# Designing a minibinder for the RNA helicase RhlE

How can a small protein grip a site where exposed strands offer backbone hydrogen bonds, greasy side chains need cover, and charged groups lie close by? That is the problem posed by this site on RhlE, an ATP-dependent RNA helicase from Pseudomonadota. Every structure and binding outcome here is computed; nothing is measured.

Target sequence: MNFAKLGLIEPLLRTLQQLDYTTPTPVQAKAIPAVLAGRDLMAAAQTGTGKTAGFALPVLQRLALEGEKVASNSIRALVLVPTRELAEQVHNNVREYAEHLPLSTYAVYGGVSINPQMMRLRRGVDLLVATPGRLLDLFRQNAVKFNQVQTLVLDEADRMLDLGFAEEPAIGVRRAAPQAPDAVVFCHVL

Starting binder: MKKKLQIIIFVDSDDEEFLEKIAEIIDRINEAGFDISITIILNASPENEEKLTKLLLKLIEKYR

This is the structural model for those sequences.
């Protein structure tokens, strides 16, 4: 089993070779084909390294091959993670994987100034990694739009739910804006 | 007429209580009218793998 047999395109395979990734982990071997095909899949695998590659590689491929150019303040894929540390780690990996793709990536999280994040989002981002609290703040300020989102990744979903994302009062705009119902859904999930 | 959304969920726990939390997430997304494709990857022990996979597949069929 190798990465080429999982259906990955050459720019991704080139990056994997440069990173010395030779054999997919069980998680990668199960997740990559399923995500590429858009199939409903339930798979269990024991914990191991490389779960970020399991979603990032096929998501990046689909973004490179499909969909429209990202618009101002818009994103095409959203990766939700529970913590700032994980957001940085996931985004660093995603940047490495996307080295040879014409895609933009970015990470947003709390504990730092929001203004640089708002400025970067003005150009649009193909894949955004975010913690839920900061993402909601950006949405409330109209700095991010979800109308182009075609892929949502919930990494460590159980941990995000256990951390308690109680931002319901701030989602009240959903009733008044039919052109923004997708944005309300993403905020409500948290 | 529905917008398509691919959802990919990674879970680090093999706790069955997590299935209820996943179902709530999917219900909220489905209420917004998306045409959903779901991929779930569980960190499950071999003993729990088949049981949890079957339960999650039943959950997904609810949205087809």
């Amino acid at each position: 089993m190798n990465f080429a047999k999982l259906g990955l395109i050459e720019p991704l395979l080139r990056t994997l070779q440069q990173l010395d990734y030779t054999t997919p982990t069980p998680v990668q071997a199960k997740a990559i084909p399923a995500v590429l095909a858009g199939r409903d899949l339930m798979a269990a695998a024991q914990t191991g390294t490389g779960k970020t590659a399991g979603f990032a590689l096929p998501v990046l491929q689909r973004l490179a091959l499909e969909g429209e150019k990202v618009a101002s303040n818009s994103i095409r894929a959203l990766v939700l993670v529970p913590t700032r540390e994980l957001a940085e780690q996931v985004h660093n990996n995603v940047r490495e994987y996307a080295e040879h793709l014409p895609l933009s990536t970015y990470a947003v999280y709390g504990g730092v100034s929001i203004n640089p994040q708002m400025m970067r989002l003005r150009r649009g981002v193909d894949l955004l990694v975010a913690t839920p609290g900061r993402l909601l703040d950006l949405f409330r300020q109209n700095a991010v739009k979800f109308n182009q989102v075609q892929t949502l990744v919930l990494d460590e979903a159980d941990r995000m739910l256990d951390l308690g994302f109680a931002e319901e009062p701030a989602i009240g705009v959903r009733r008044a804006a039919p052109q923004a119902p997708d944005a309300v859904v993403f905020c409500h999930v948290l | 007429m529905k917008k398509k959304l691919q959802i990919i969920i990674f879970v680090d726990s093999d706790d069955e209580e997590f299935l209820e939390k996943i179902a709530e997430i999917i219900d909220r997304i489905n209420e917004a009218g998306f045409d959903i494709s779901i991929t779930i990857i569980l960190n499950a022990s071999p003993e729990n793998e088949e049981k949890l996979t079957k339960l999650l597949l039943k959950l997904i069929e609810k949205y087809r």

The 64-residue binder pairs strand 1 with target L152 and L154, and strand 2 with target L41, A43 and A45, while two helices add packing. Each variant is built on and compared with the template, the best design so far, initially the starting binder.

## N43→V

Problem: Can the N43→V variant out-bind the template?

Solution: No, it is predicted to fall short. Binder N43, on strand 2, hydrogen-bonds to target T47, which valine's side chain cannot do. V43 instead meets target P26 and V27 and pairs with target A44. The pose shifts and binder I38 loses its backbone bonds, suggesting that asparagine helps hold the strand in place.

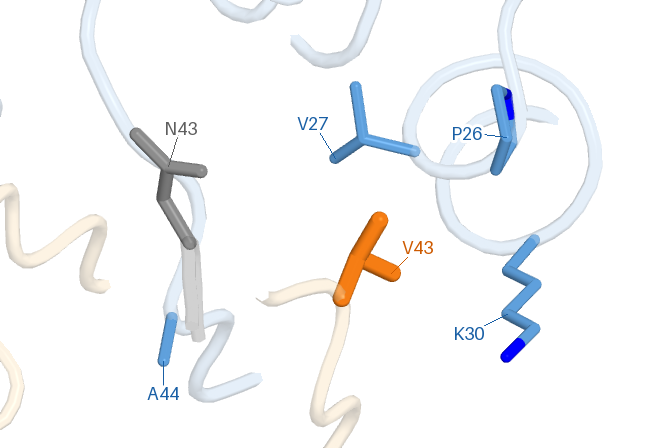
N43→V near target P26, V27, K30 and A44, with the old binder laid onto the new pose (old side chain gray, new orange, target blue). The close-ups each come from a single predicted structure, whose polar contacts are dashed; some don't hold up in repeat predictions, and the text doesn't count them.

## I25→A

Problem: Is I25→A tolerated without loss of affinity?

Solution: No, predicted affinity falls. Binder I25, in helix 1, rests against target L161 and V189. Alanine keeps V189 and touches target F186 but loses L161, probably leaving this greasy patch underfilled.

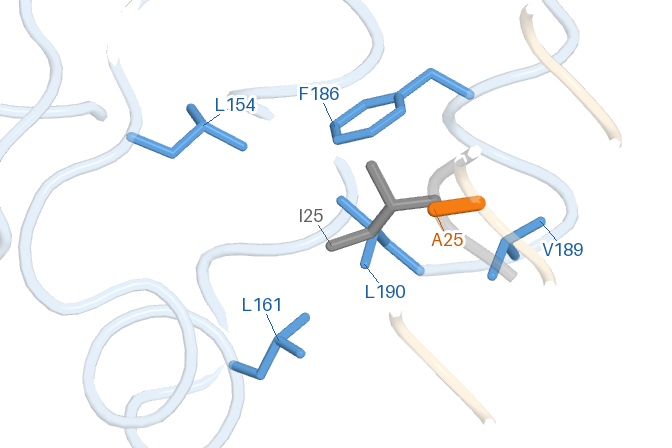
I25→A beside target L161, F186 and V189.

## I7→K

Problem: Could you tell me whether I7→K improves affinity?

Solution: No, predicted affinity drops sharply. Binder I7, on strand 1, only grazes target L152, yet with lysine no reliable complex emerges. So small a contact cannot explain this; the charge may be buried or may disturb the binder's fold.

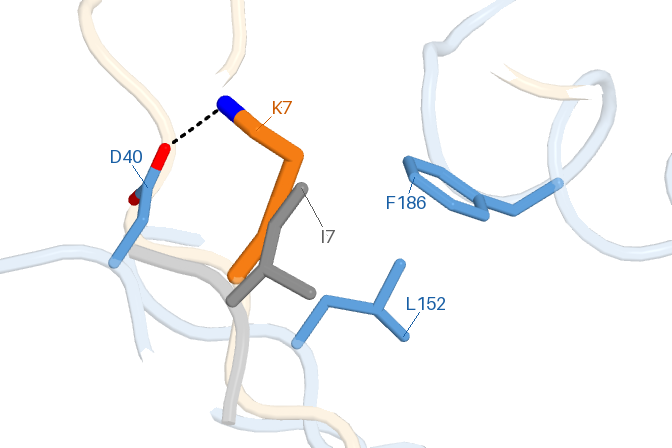
I7→K near target D40, L152 and F186.

## S37→L and A44→G

Problem: Can the variant with S37→L and A44→G beat the template?

Solution: No, it is expected to bind less well. On strand 2, binder S37 hydrogen-bonds to the backbone of target G38, which leucine merely leans on. In the following loop, glycine gives up alanine's faint contact with target A44 and A45. The lost bond or a looser loop could be responsible.

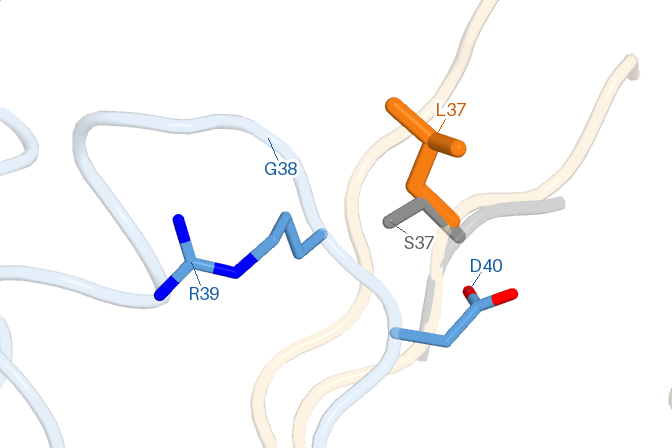
S37→L beside target G38, R39 and D40.

## Q6→L, F10→K and S37→K

Problem: Are Q6→L, F10→K and S37→K tolerated together?

Solution: No, modelled affinity falls steeply, and the binder finds no convincing position. In the template, binder Q6 hydrogen-bonds to target R62 and the V35 backbone, binder F10 lies against target K51 and F55, and binder S37 bonds to target G38. Leucine lacks Q6's polar group, and K10 could repel target K51, but the blame cannot be divided.

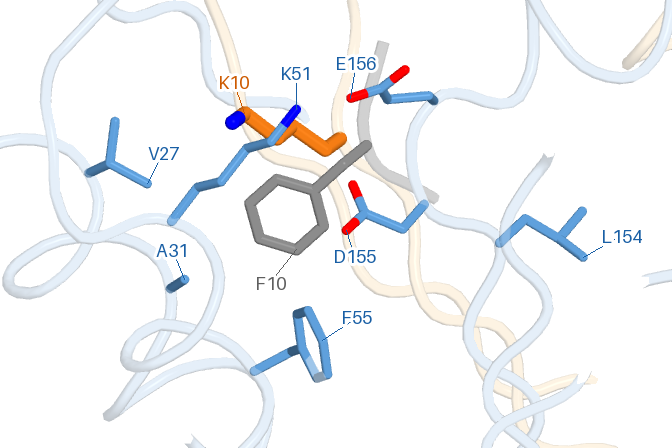
F10→K near target K51, F55 and D155, with the variant laid onto the earlier design's pose.

## I8→L and I38→Q

Problem: Do I8→L and I38→Q improve affinity?

Solution: No, computed affinity drops. At binder position 8, on strand 1, leucine keeps the contacts with target V35 and V153 and adds L41 and T151. On strand 2, glutamine trades I38's backbone bonds with target D40 and L41 for one with R39. The pose shifts, and binder F18 leaves target A157 and D158. Poorer strand pairing may outweigh the extra packing.

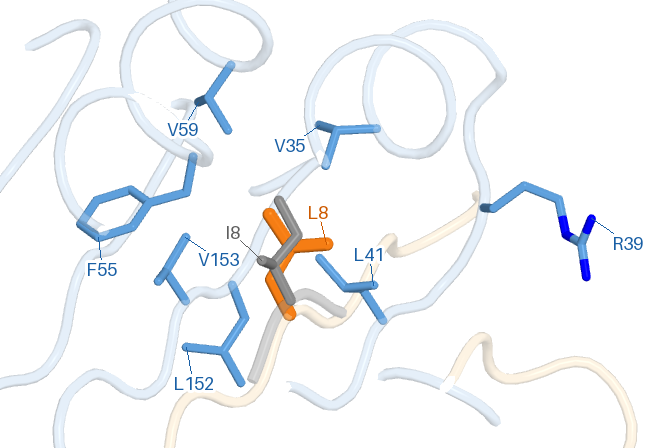
I8→L among target V35, L41 and V153.

## Q6→N, I7→H and R64→K

Problem: Can a variant carrying Q6→N, I7→H and R64→K out-bind the template?

Solution: No, it is predicted to fall far short, with no dependable binding mode. Asparagine may be too short for binder Q6's bonds to target V35 and R62, and histidine makes position 7 polar. Lysine could in principle keep binder R64's salt bridge to target D40. No single cause is isolated.

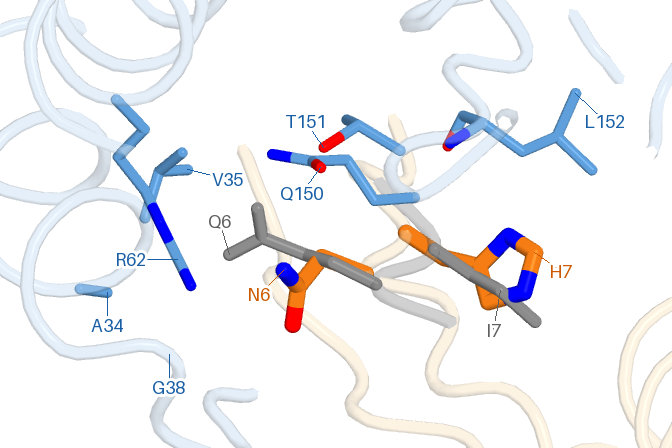
Q6→N and I7→H near target V35, R62 and L152, with the variant laid onto the earlier design's pose.

## F34→I

Problem: Is affinity preserved with F34→I?

Solution: No, some predicted affinity is lost. Binder F34, in the loop after helix 1, covers target D182 and V185. Isoleucine touches target P181 instead, and binder A32 also loses V185. A broad aromatic ring seems to suit this surface better.

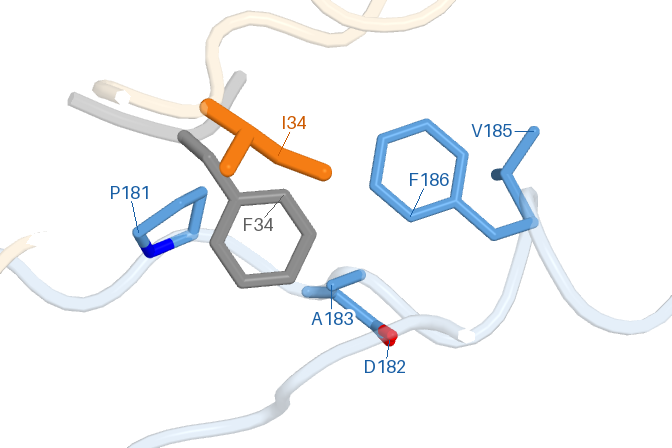
F34→I near target P181, D182 and V185.

## F10→L, S37→E and N43→T

Problem: Could you tell me whether F10→L, S37→E and N43→T strengthen binding?

Solution: No, modelled binding weakens. Binder L10 keeps its strand pairing and target F55, but exchanges target K51 for D155. Binder E37 bonds through its backbone to target D40, losing serine's bond to G38, and binder T43 loses target T47. The pose shifts, as with N43→V, though any of the three may contribute.

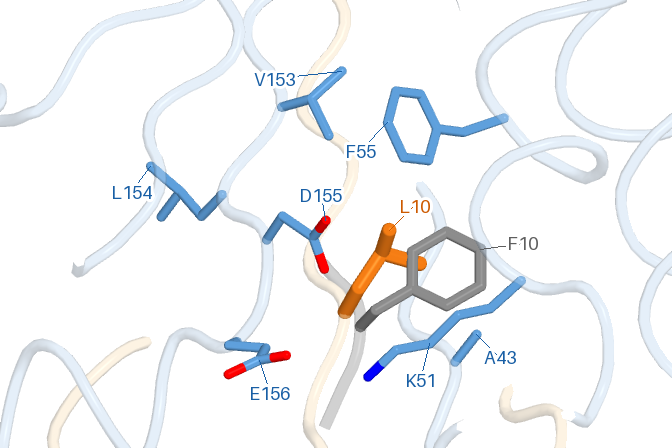
F10→L among target K51, F55 and D155.

## A44→H

Problem: Can the A44→H variant outdo the template?

Solution: No, its expected affinity is lower. Histidine in this binder loop presses on target A44 and A45, which alanine only brushes. However, helix 2 loses contacts: binder E49 with target A44, and binder L57 and I60 with target M42. The added bulk may push that helix away.

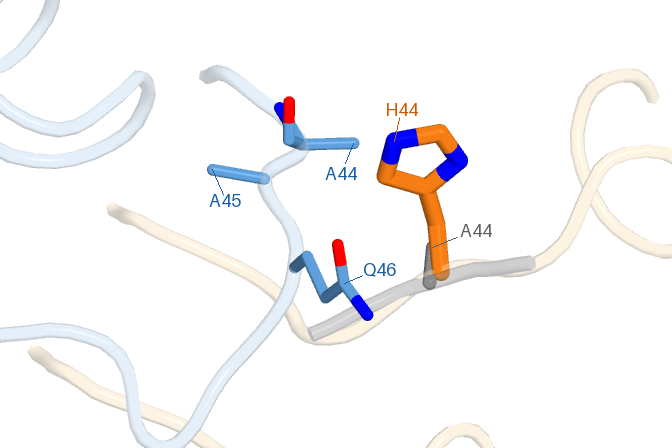
A44→H beside target A44, A45 and Q46.

## F10→N and F34→Y

Problem: Are F10→N and F34→Y tolerated without loss of affinity?

Solution: Yes, and predicted affinity even improves. Binder N10 keeps the strand pairing and adds a hydrogen bond to target D155, while binder I8 takes over contact with target F55. Binder Y34 stays aromatic, keeping target D182 and trading V185 for F186. A neutral bond donor plausibly suits the charged surroundings of position 10, but neither replacement is tested alone. Both enter the template.

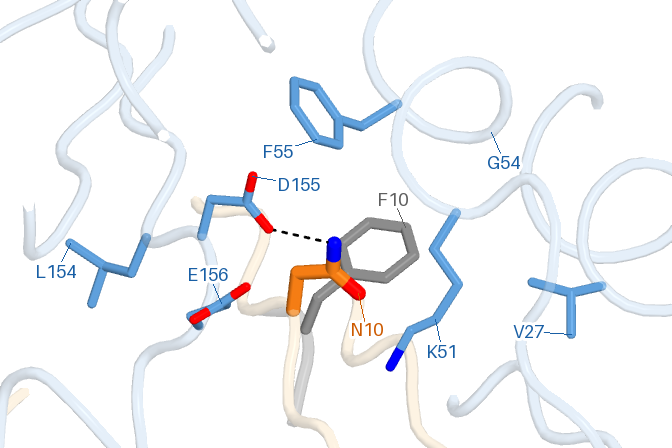
F10→N among target K51, F55 and D155.

## I38→L, T39→V and L56→G

Problem: Do I38→L, T39→V and L56→G raise affinity?

Solution: Yes, computed affinity improves. On strand 2, binder L38 preserves the backbone bonds to target D40 and L41. Binder V39 gives up threonine's bond to the target R39 backbone and nestles against L41 as well as V35. In helix 2, binder G56 loses most of leucine's contact with target M42. Better greasy packing at position 39 may explain the gain, though the credit cannot be separated. All three are carried forward.

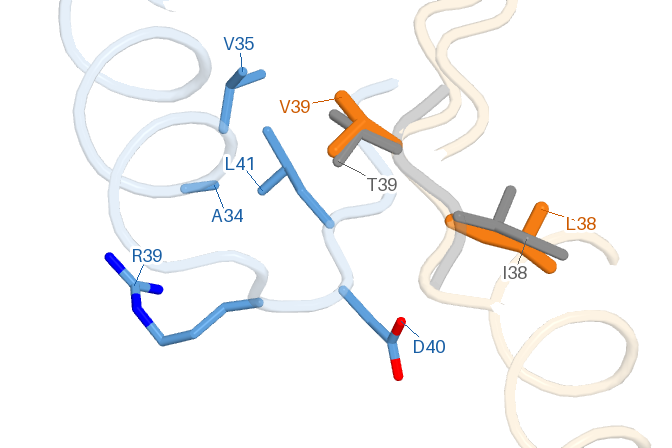
T39→V and I38→L near target V35, R39, D40 and L41.

## K4→R, Q6→K and N10→H

Problem: Can the variant with K4→R, Q6→K and N10→H out-bind the template?

Solution: No, it is predicted to bind far more weakly. Binder position 4 hardly touches the target either way, and binder H10 keeps the bond to target D155 while touching K51. Binder K6 loses glutamine's side-chain bonds to target V35 and R62, and binder D12 loses its salt bridge to target K51. A positive charge near target R62 is a likely, but unproven, culprit.

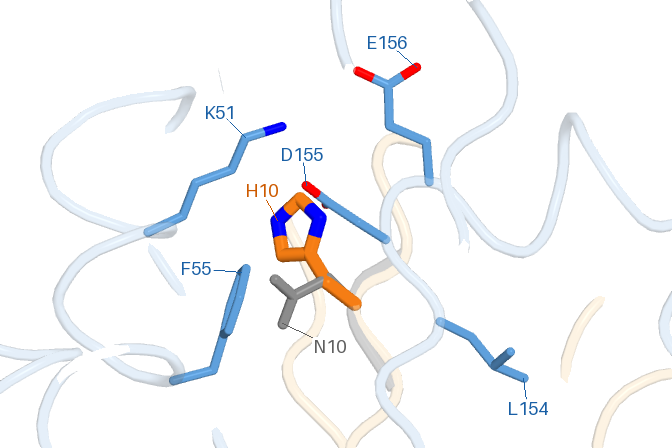
N10→H near target K51, F55 and D155.

## I41→T

Problem: Is I41→T tolerated without loss of affinity?

Solution: Yes, with predicted affinity about unchanged. Binder I41, on strand 2, rests on target V27, whereas threonine only skims V27 and A43. That packing apparently matters little, or is offset by new packing between binder N43 and target T47. The template keeps isoleucine.

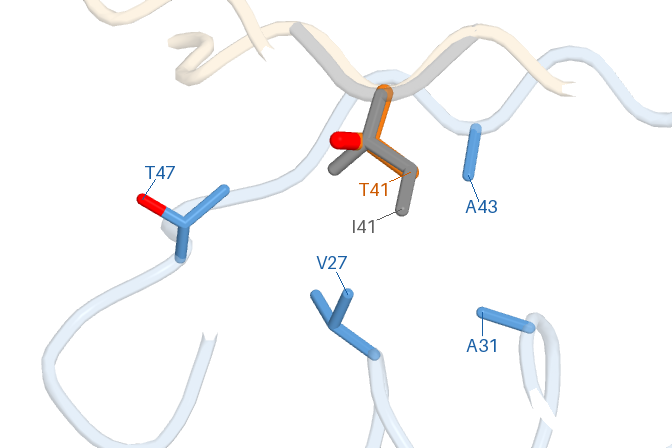
I41→T near target V27, A31 and A43.

## V11→I

Problem: Could you tell me whether V11→I improves affinity?

Solution: Yes, modelled affinity rises. Both residues, at the end of binder strand 1, lie against target D158. Elsewhere, binder R28 gains packing with target H188 and binder N43 with target T47, while binder I25 and L42 each lose a contact. The extra carbon may fit more snugly, but the contacts give no clear explanation. I11 joins the template.

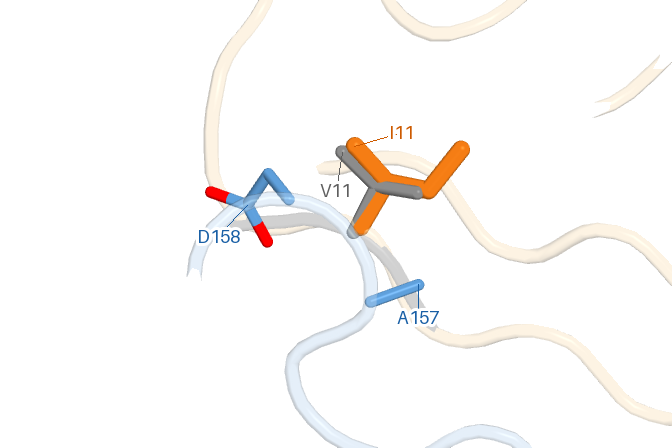
V11→I beside target A157 and D158.

## The resulting design

The best design carries F10→N, V11→I, F34→Y, I38→L, T39→V and L56→G. It is predicted to bind far better than the starting binder, with a confidently modelled interface.

Final sequence: MKKKLQIIINIDSDDEEFLEKIAEIIDRINEAGYDISLVIILNASPENEEKLTKLGLKLIEKYR

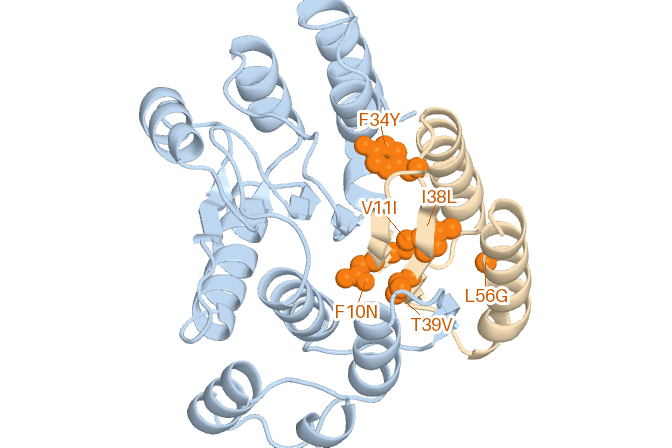
The whole final complex, with the target pale blue, the binder pale orange and side chains that differ from the start as orange spheres.

## What this target wants

The predictions favor two well-paired binder strands: positions 6, 8 and 10 along target Q150 to A157, and positions 38, 40 and 42 along target D40 to A45.

Neutral polar side chains fit where they have partners: binder Q6 with target R62 and V35, binder N10 with target D155, and binder N43 with target T47. Greasy side chains are favored at binder positions 7, 8, 11, 25, 38 and 39, and an aromatic at 34, where tyrosine hydrogen-bonds to target D182 in the final model. Binder position 41 accepts threonine.

The single replacements argue against lysine at binder position 7, alanine at 25, isoleucine at 34, valine at 43 and histidine at 44. Replacing binder Q6 also looks risky: every such variant is predicted to be far weaker, although each carries other changes too.